# Designing a minibinder against a Streptomyces STAS domain-containing protein

The target is a STAS domain-containing protein from Streptomyces.

Target sequence: MRPLPDRAGWRAVGEITSATCPTWEQTLGQLTRRMNLPKEIVCHLEMSAVTFVDVAGASALAVAAQDLPAQRRIVIERPPATLPRLLDMFWPDLSVIEVVAR

Starting binder: HKIPSFITEKEYEIIMKFLRKFYKKQLPGVSEEEIEAMAERMVASFTPEDAEVFLRSAREAERQ

A model of the two together, with the target as the first chain:
């Protein structure tokens, strides 16, 4: 995981599964702590280098998003198509997450 | 609800077990009967790619 150089957020790489979930959860923890600050209303998660996201990975993201204060946004950039599919299947009303497709 | 033709009976059982666990944790106030119906509807809507994602998720979860 690398911080983005030009905006608040991180770049994710590789697979996001239950096997890699501790690293993913750590990154999500850093994201949510940053978004509790008054000036950090929007954070970006760049995912063009992510090759796979399973149900555990999508669930961790959704849970983190649900815990955010009102009016926060997580912008998910260029994820694998399975991520927006899983979000639509299990968390269709989760408006805090905005997806920018590949 | 119909099982998609690209899912074997064994694969269906694996996916349903995973979905029951997931829905029970996600929706603690929902009856087991309603959870079963929700899972059946979900699987009926699967593409082959959906099935692959869920089978991989289920197998990884069993490693714990």
């Amino acid at each position: 995981m690398r911080p983005l150089p030009d905006r608040a957020g991180w770049r994710a790489v590789g697979e996001i599964t239950s096997a890699t979930c501790p690293t993913w959860e750590q990154t999500l923890g850093q994201l949510t702590r940053r978004m509790n600050l008054p000036k950090e209303i929007v954070c970006h998660l760049e995912m063009s280098a992510v090759t796979f996201v399973d149900v555990a990975g999508a669930s961790a993201l959704a849970v983190a998003a649900q815990d955010l204060p009102a009016q926060r946004r997580i912008v998910i950039e260029r994820p694998p198509a399975t991520l927006p599919r899983l979000l639509d299947m299990f968390w269709p009303d989760l408006s805090v997450i905005e997806v920018v497709a590949r | 609800h119909k099982i998609p033709s690209f899912i074997t009976e064994k694969e269906y059982e694996i996916i349903m077990k995973f979905l029951r666990k997931f829905y029970k944790k996600q929706l603690p106030g929902v009856s087991e009967e309603e959870i079963e119906a929700m899972a059946e509807r979900m699987v009926a809507s699967f593409t082959p790619e959906d099935a692959e994602v869920f089978l991989r998720s289920a197998r990884e979860a069993e490693r714990q």

All structures here are computed rather than measured, so read every effect on binding as a prediction.

## The binder's helix 3 face

The first variant models F54A/R56L, and it appears to impair binding severely. In the starting binder, Phe54 rests against the target's Val55, Leu86, Met89 and Phe90, while Arg56 forms a salt bridge with target Glu15 and leans on Phe52. The variant has no reliable docked position. It gives up both a large hydrophobic group and a charge pair, and either loss could be responsible.

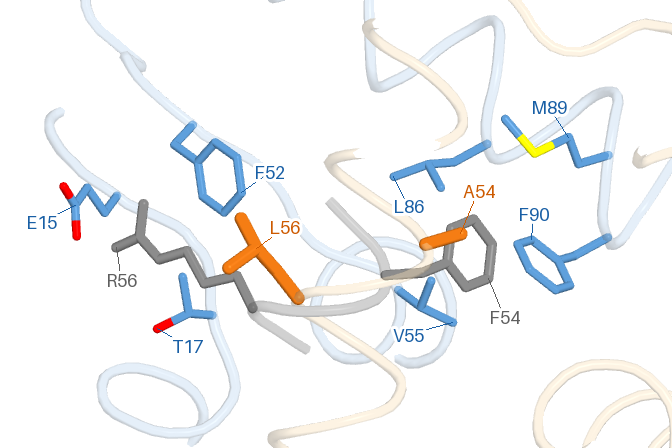
F54A/R56L near target Glu15, Phe52, Val55, Leu86, Met89 and Phe90, with old side chains gray, new ones orange and target residues blue. These views use one predicted model apiece and draw its polar contacts as dashes; the discussion ignores those that don't recur across predictions.

The starting binder is next changed by V53K/R56Y, and what follows is a large predicted impairment. Binder Val53 sits against the target's Phe52 and Thr82, so lysine brings a charge to a largely nonpolar contact. Tyrosine, meanwhile, cannot reproduce Arg56's salt bridge. No convincing complex emerges, and the two effects can't be separated.

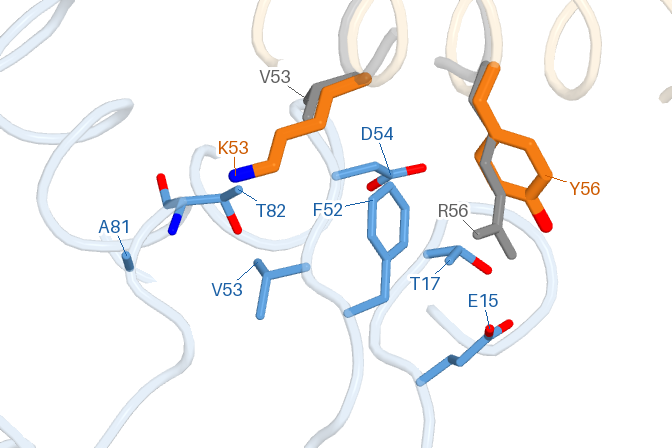
V53K/R56Y laid onto the earlier design's pose, near target Glu15, Phe52 and Thr82.

As for F54R, the binder is expected to bind far worse. This mutation stands alone, and the model can no longer place the binder with confidence. The likely reason is that the target patch around Val55, Leu86, Met89 and Phe90 offers a hydrophobic surface, where burying arginine's charge would be costly.

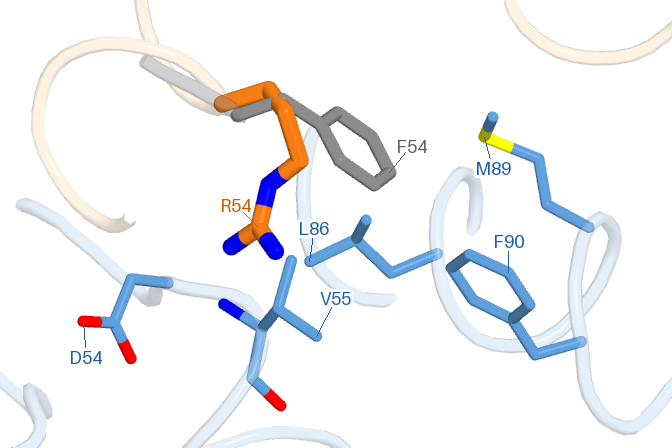
F54R laid onto the earlier design's pose, near target Val55, Leu86, Met89 and Phe90.

Introducing D50N/V53A sharply decreases predicted affinity. Binder Asp50 pairs with target Arg85, and asparagine keeps its shape but drops the charge. Alanine at 53 leaves less side chain to meet the target's Phe52 and Thr82. Docking becomes uncertain, possibly through both losses.

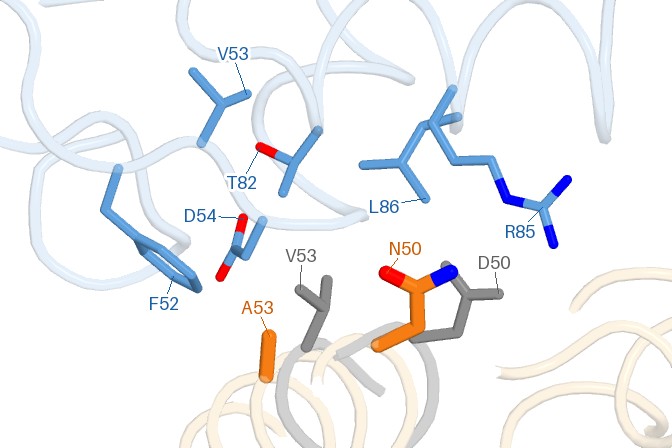
D50N/V53A laid onto the earlier design's pose, near target Phe52, Thr82 and Arg85.

## The surface around target Phe90 and its neighbors

The F22Y/R56S change seems to hurt modeled binding badly. Phe22, on binder helix 1, nestles against the target's Val55, Phe90 and Trp91, and tyrosine adds a hydroxyl to that greasy setting. Serine also removes the Arg56 salt bridge, so the lack of a dependable pose can't be pinned on the hydroxyl. The starting binder is still the working design.

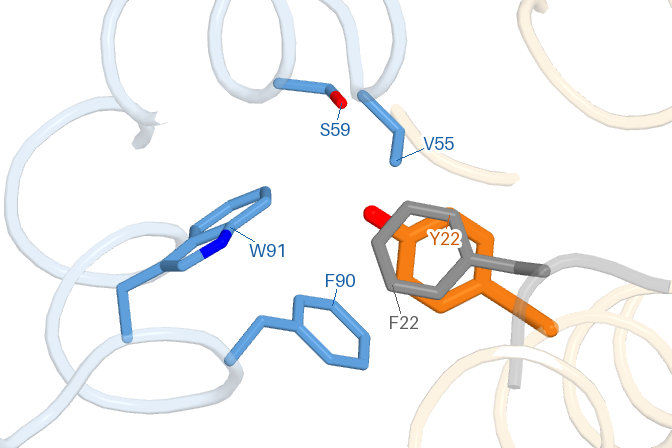
F22Y beside target Val55, Ser59, Phe90 and Trp91.

With M42L, the model points to enhanced binding. Met42 on binder helix 2 lies against target Met89 and Phe90, and leucine keeps the same partners, so the contacts alone don't explain the gain. A branched, less flexible side chain may fit more snugly or lose less freedom on binding. This variant becomes the working design.

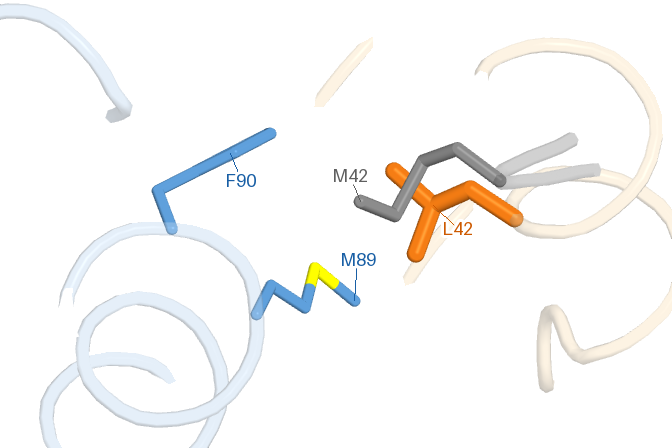
M42L beside target Met89 and Phe90.

When the binder is changed by F22M/E60Y, a large predicted impairment follows. Methionine at 22 still reaches the target's Val55 and Phe90 but loses Trp91. On helix 3, binder Glu60 hydrogen-bonds to target Ser18 in the working design, whereas tyrosine only grazes Ser18 and Ala19. Each mutation costs an interaction, so neither can take sole blame.

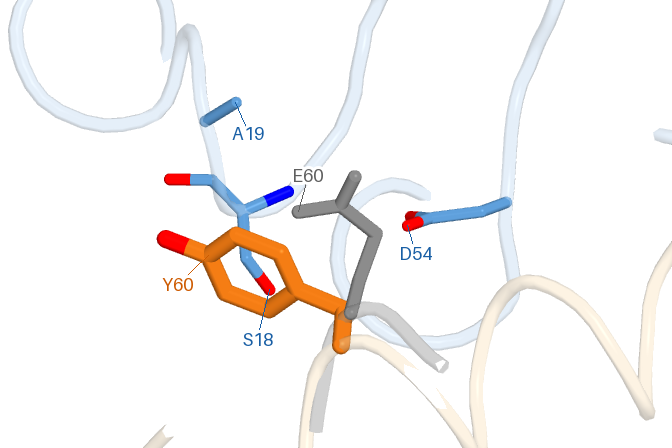
E60Y near target Ser18, Ala19 and Asp54.

## Contacts with target Phe52 and Glu15

As for V53L, the binder is predicted to bind better. In the working design, Val53 touches the target's Phe52, Thr82 and Leu86. Leucine meets the same residues and probably fills the space between them more fully with its extra carbon. Binder Glu60 also gains a contact with target Thr17. The working design now carries M42L/V53L.

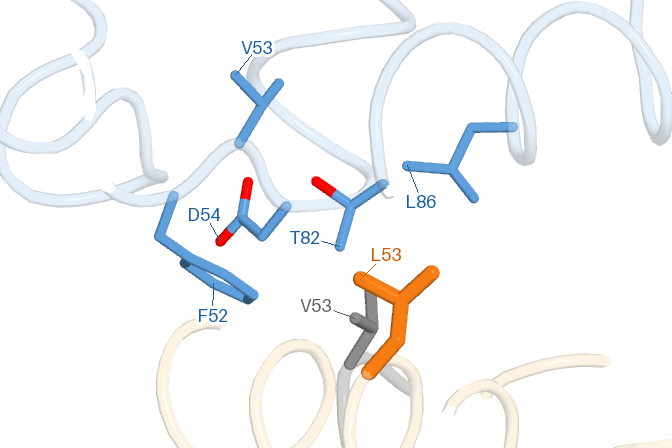
V53L among target Phe52, Thr82 and Leu86.

Introducing R56N greatly decreases computed affinity. Asparagine is short and neutral, and it holds no lasting contact where arginine engaged target Glu15 and Phe52. The neighboring binder Ser57 also loses its hydrogen bond to the backbone of target Val55. This suggests that Arg56 helps seat this stretch of helix, beyond making its own contacts.

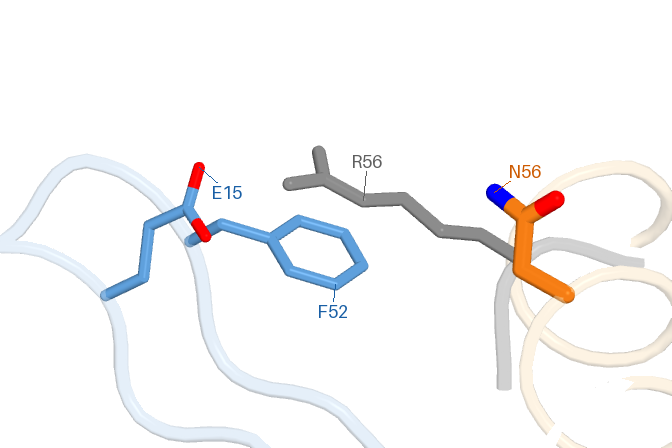
R56N near target Glu15 and Phe52.

The R56Y change, now on its own, seems to hurt predicted binding a great deal. Tyrosine does find partners, lying against the target's Thr17, Phe52 and Asp54, and binder Leu53 picks up target Asp54 too. But the salt bridge to Glu15 is gone, as is binder Glu60's contact with Thr17. Extra packing apparently can't replace the charge pair, the one loss at this position that asparagine and tyrosine share.

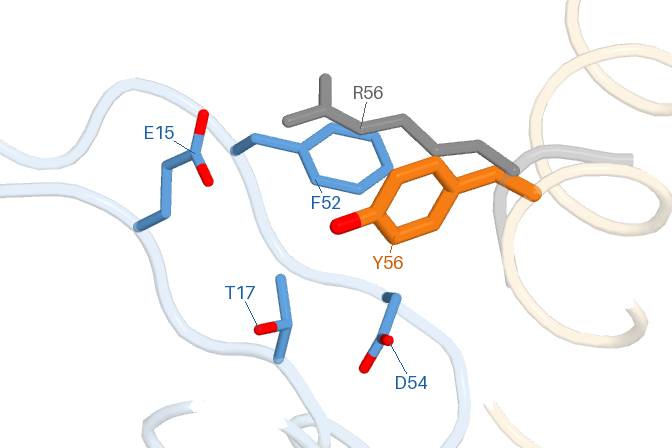
R56Y near target Glu15, Thr17, Phe52 and Asp54.

## The hydrophobic surface from target Phe52 to Trp91

The next variant models F46L, which appears to impair binding heavily. Phe46 lies in the binder loop between helices 2 and 3 and contacts target Met89. With leucine there, no trustworthy pose is found. That small contact hardly explains so large an effect, and the ring may also support the binder's own fold.

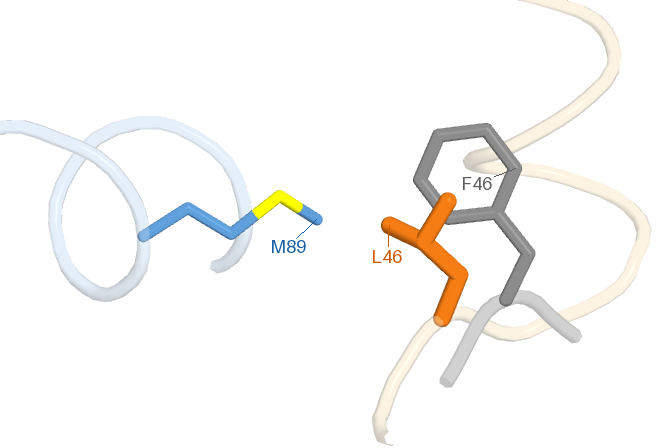
F46L beside target Met89.

Changing the binder by L53Y brings a severe predicted impairment. Leucine fits among the target's Phe52, Thr82 and Leu86, but the tyrosine variant fails to dock convincingly. A rigid ring tipped with a hydroxyl is probably too large or too polar for this space.

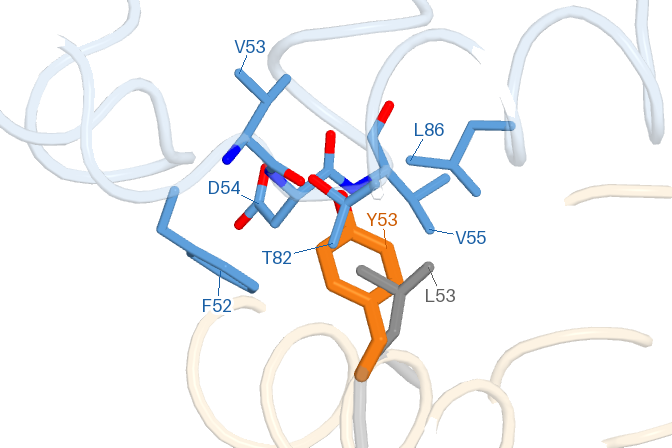
L53Y laid onto the earlier design's pose, near target Phe52, Thr82 and Leu86.

As for L19Q, the binder ends up binding far worse in the model. Leu19 on binder helix 1 only brushes target Phe90 in the working design, yet glutamine leaves the whole complex uncertain. Direct contact explains little here. A polar amide may disturb the hydrophobic packing that positions helix 1.

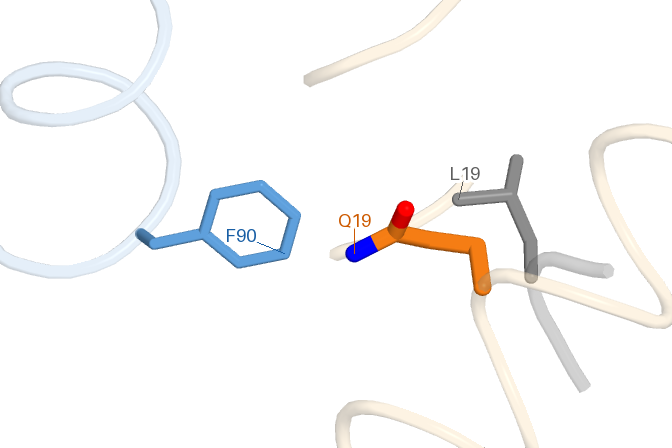
L19Q beside target Phe90.

Introducing L53I steeply lowers predicted affinity. Isoleucine keeps the target's Thr82 and Leu86 but loses Phe52. It has the same atoms as leucine and branches closer to the backbone, so shape seems to matter as much as hydrophobicity. Branching alone isn't the whole story, since valine branches the same way and does reach Phe52.

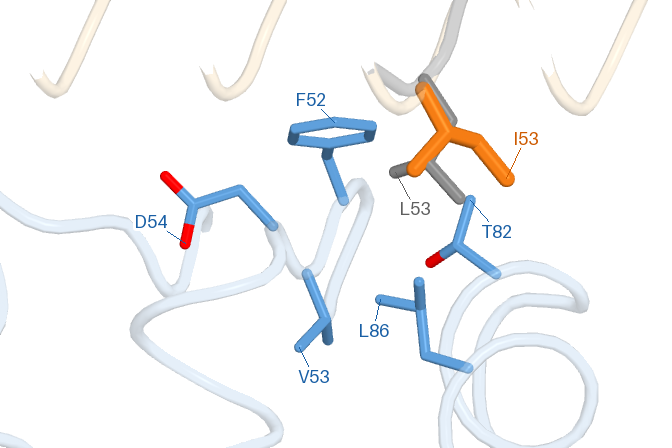
L53I among target Phe52, Thr82 and Leu86.

The F22L change seems to hurt computed binding considerably. Like methionine earlier, leucine at binder position 22 holds on to target Val55 and Phe90 and lets go of Trp91. With no second mutation involved, this is good reason to think the site needs the reach and flat face of the phenyl ring.

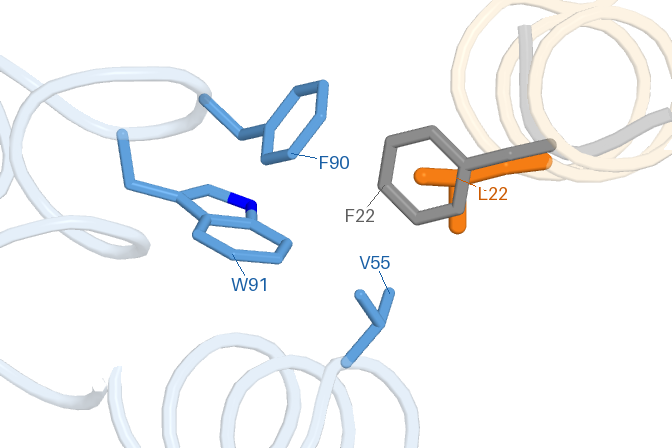
F22L beside target Val55, Phe90 and Trp91.

## The target's Thr17 loop and the central patch

Here the modeled change is H1S/E60I, and it appears to enhance binding. Binder position 1 has no persistent target contact as either histidine or serine. Isoleucine at 60 keeps glutamate's contact with target Thr17, and binder Gln64 now reaches target Ala19. A compact nonpolar side chain may suit threonine's methyl group, making E60I the likelier contributor, though no variant isolates it. Both mutations join the working design.

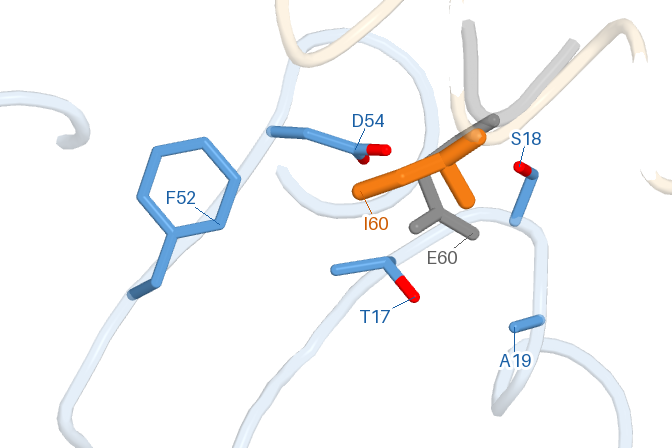
E60I near target Thr17, Ser18 and Ala19.

The updated binder is changed by F22L, and what follows is a large predicted impairment. Leucine again contacts the target's Val55 and Phe90 without reaching Trp91. The same result in a second background strengthens the case for phenylalanine.

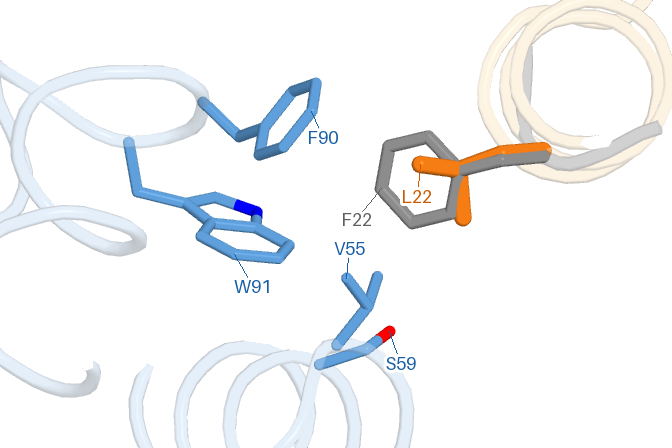
F22L near target Val55, Ser59, Phe90 and Trp91.

As for L53Y/A61L, the binder is expected to bind much worse. Ala61 on binder helix 3 barely meets target Ser18, and leucine adds bulk there, while tyrosine replaces the leucine lying against target Phe52, Thr82 and Leu86. No reliable complex results. L53Y did the same by itself earlier, so this says little about A61L.

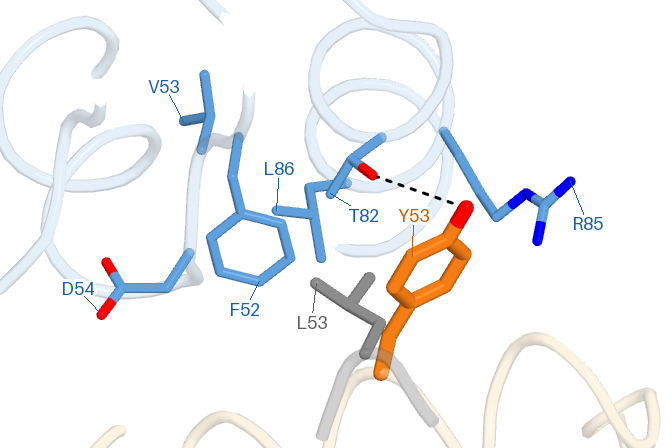
L53Y near target Phe52, Thr82 and Leu86.

Introducing Q26M/F54M leaves predicted affinity about unchanged. Gln26 on binder helix 1 skims the target's Ser59 and Trp91, and methionine adds only a glancing touch on Val63. Methionine at 54 retains target Val55, Met89 and Phe90 but loses Leu86. A large, flexible nonpolar side chain thus seems tolerable where arginine was not, although the two mutations could be offsetting each other. Neither is carried forward.

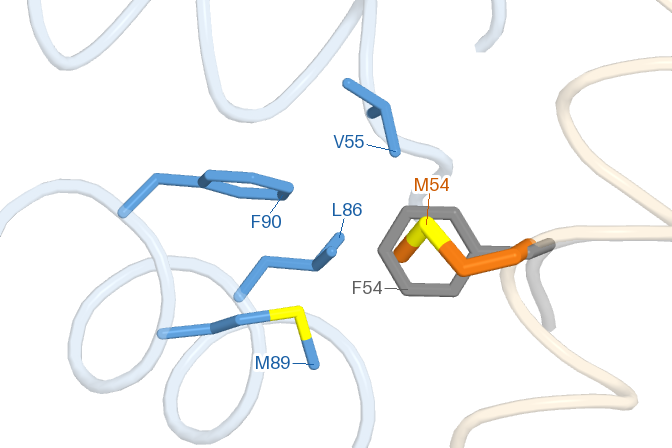
F54M beside target Val55, Leu86, Met89 and Phe90.

## What the target wants from a binder

The best design overall carries H1S/M42L/V53L/E60I. It has a confidently modeled interface and is predicted to bind far better than the starting binder.

Final binder: SKIPSFITEKEYEIIMKFLRKFYKKQLPGVSEEEIEAMAERLVASFTPEDAELFLRSARIAERQ

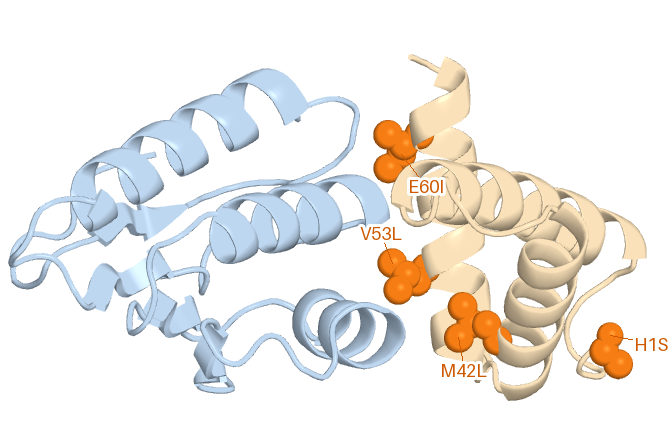
The whole final complex, with the target pale blue, the binder pale orange and the side chains that differ from the start as orange spheres.

The predictions favor a hydrophobic center covering the target's Val55, Leu86, Met89, Phe90 and Trp91. Binder Phe22 spans Val55, Phe90 and Trp91, and neither leucine nor methionine matches its reach. Position 54 calls for a large nonpolar residue, with phenylalanine retained and methionine a possible alternative. Leucine is preferred to methionine at 42. Binder Phe18 and Tyr23 complete this surface, though neither is varied.

Beside that center, the space among target Phe52, Thr82 and Leu86 favors leucine at binder position 53. Valine does less well, and isoleucine and tyrosine fare much worse than leucine.

Among the polar contacts, the models most clearly favor binder Arg56 paired with target Glu15. Binder Asp50 pairs with target Arg85, and Ser57 hydrogen-bonds to the target's Val55 backbone. Both look worth keeping, although neither is tested alone. At the edge, binder Ile60 against target Thr17 and Gln64 against Ser18 and Ala19 are part of the favored arrangement.

The predictions argue against putting charge into the hydrophobic center, trading the Arg56 salt bridge for packing, or treating similar hydrophobic residues as interchangeable. They also favor leaving binder Leu19 and Phe46 in place, since a residue with little direct target contact may still hold the binding surface in shape.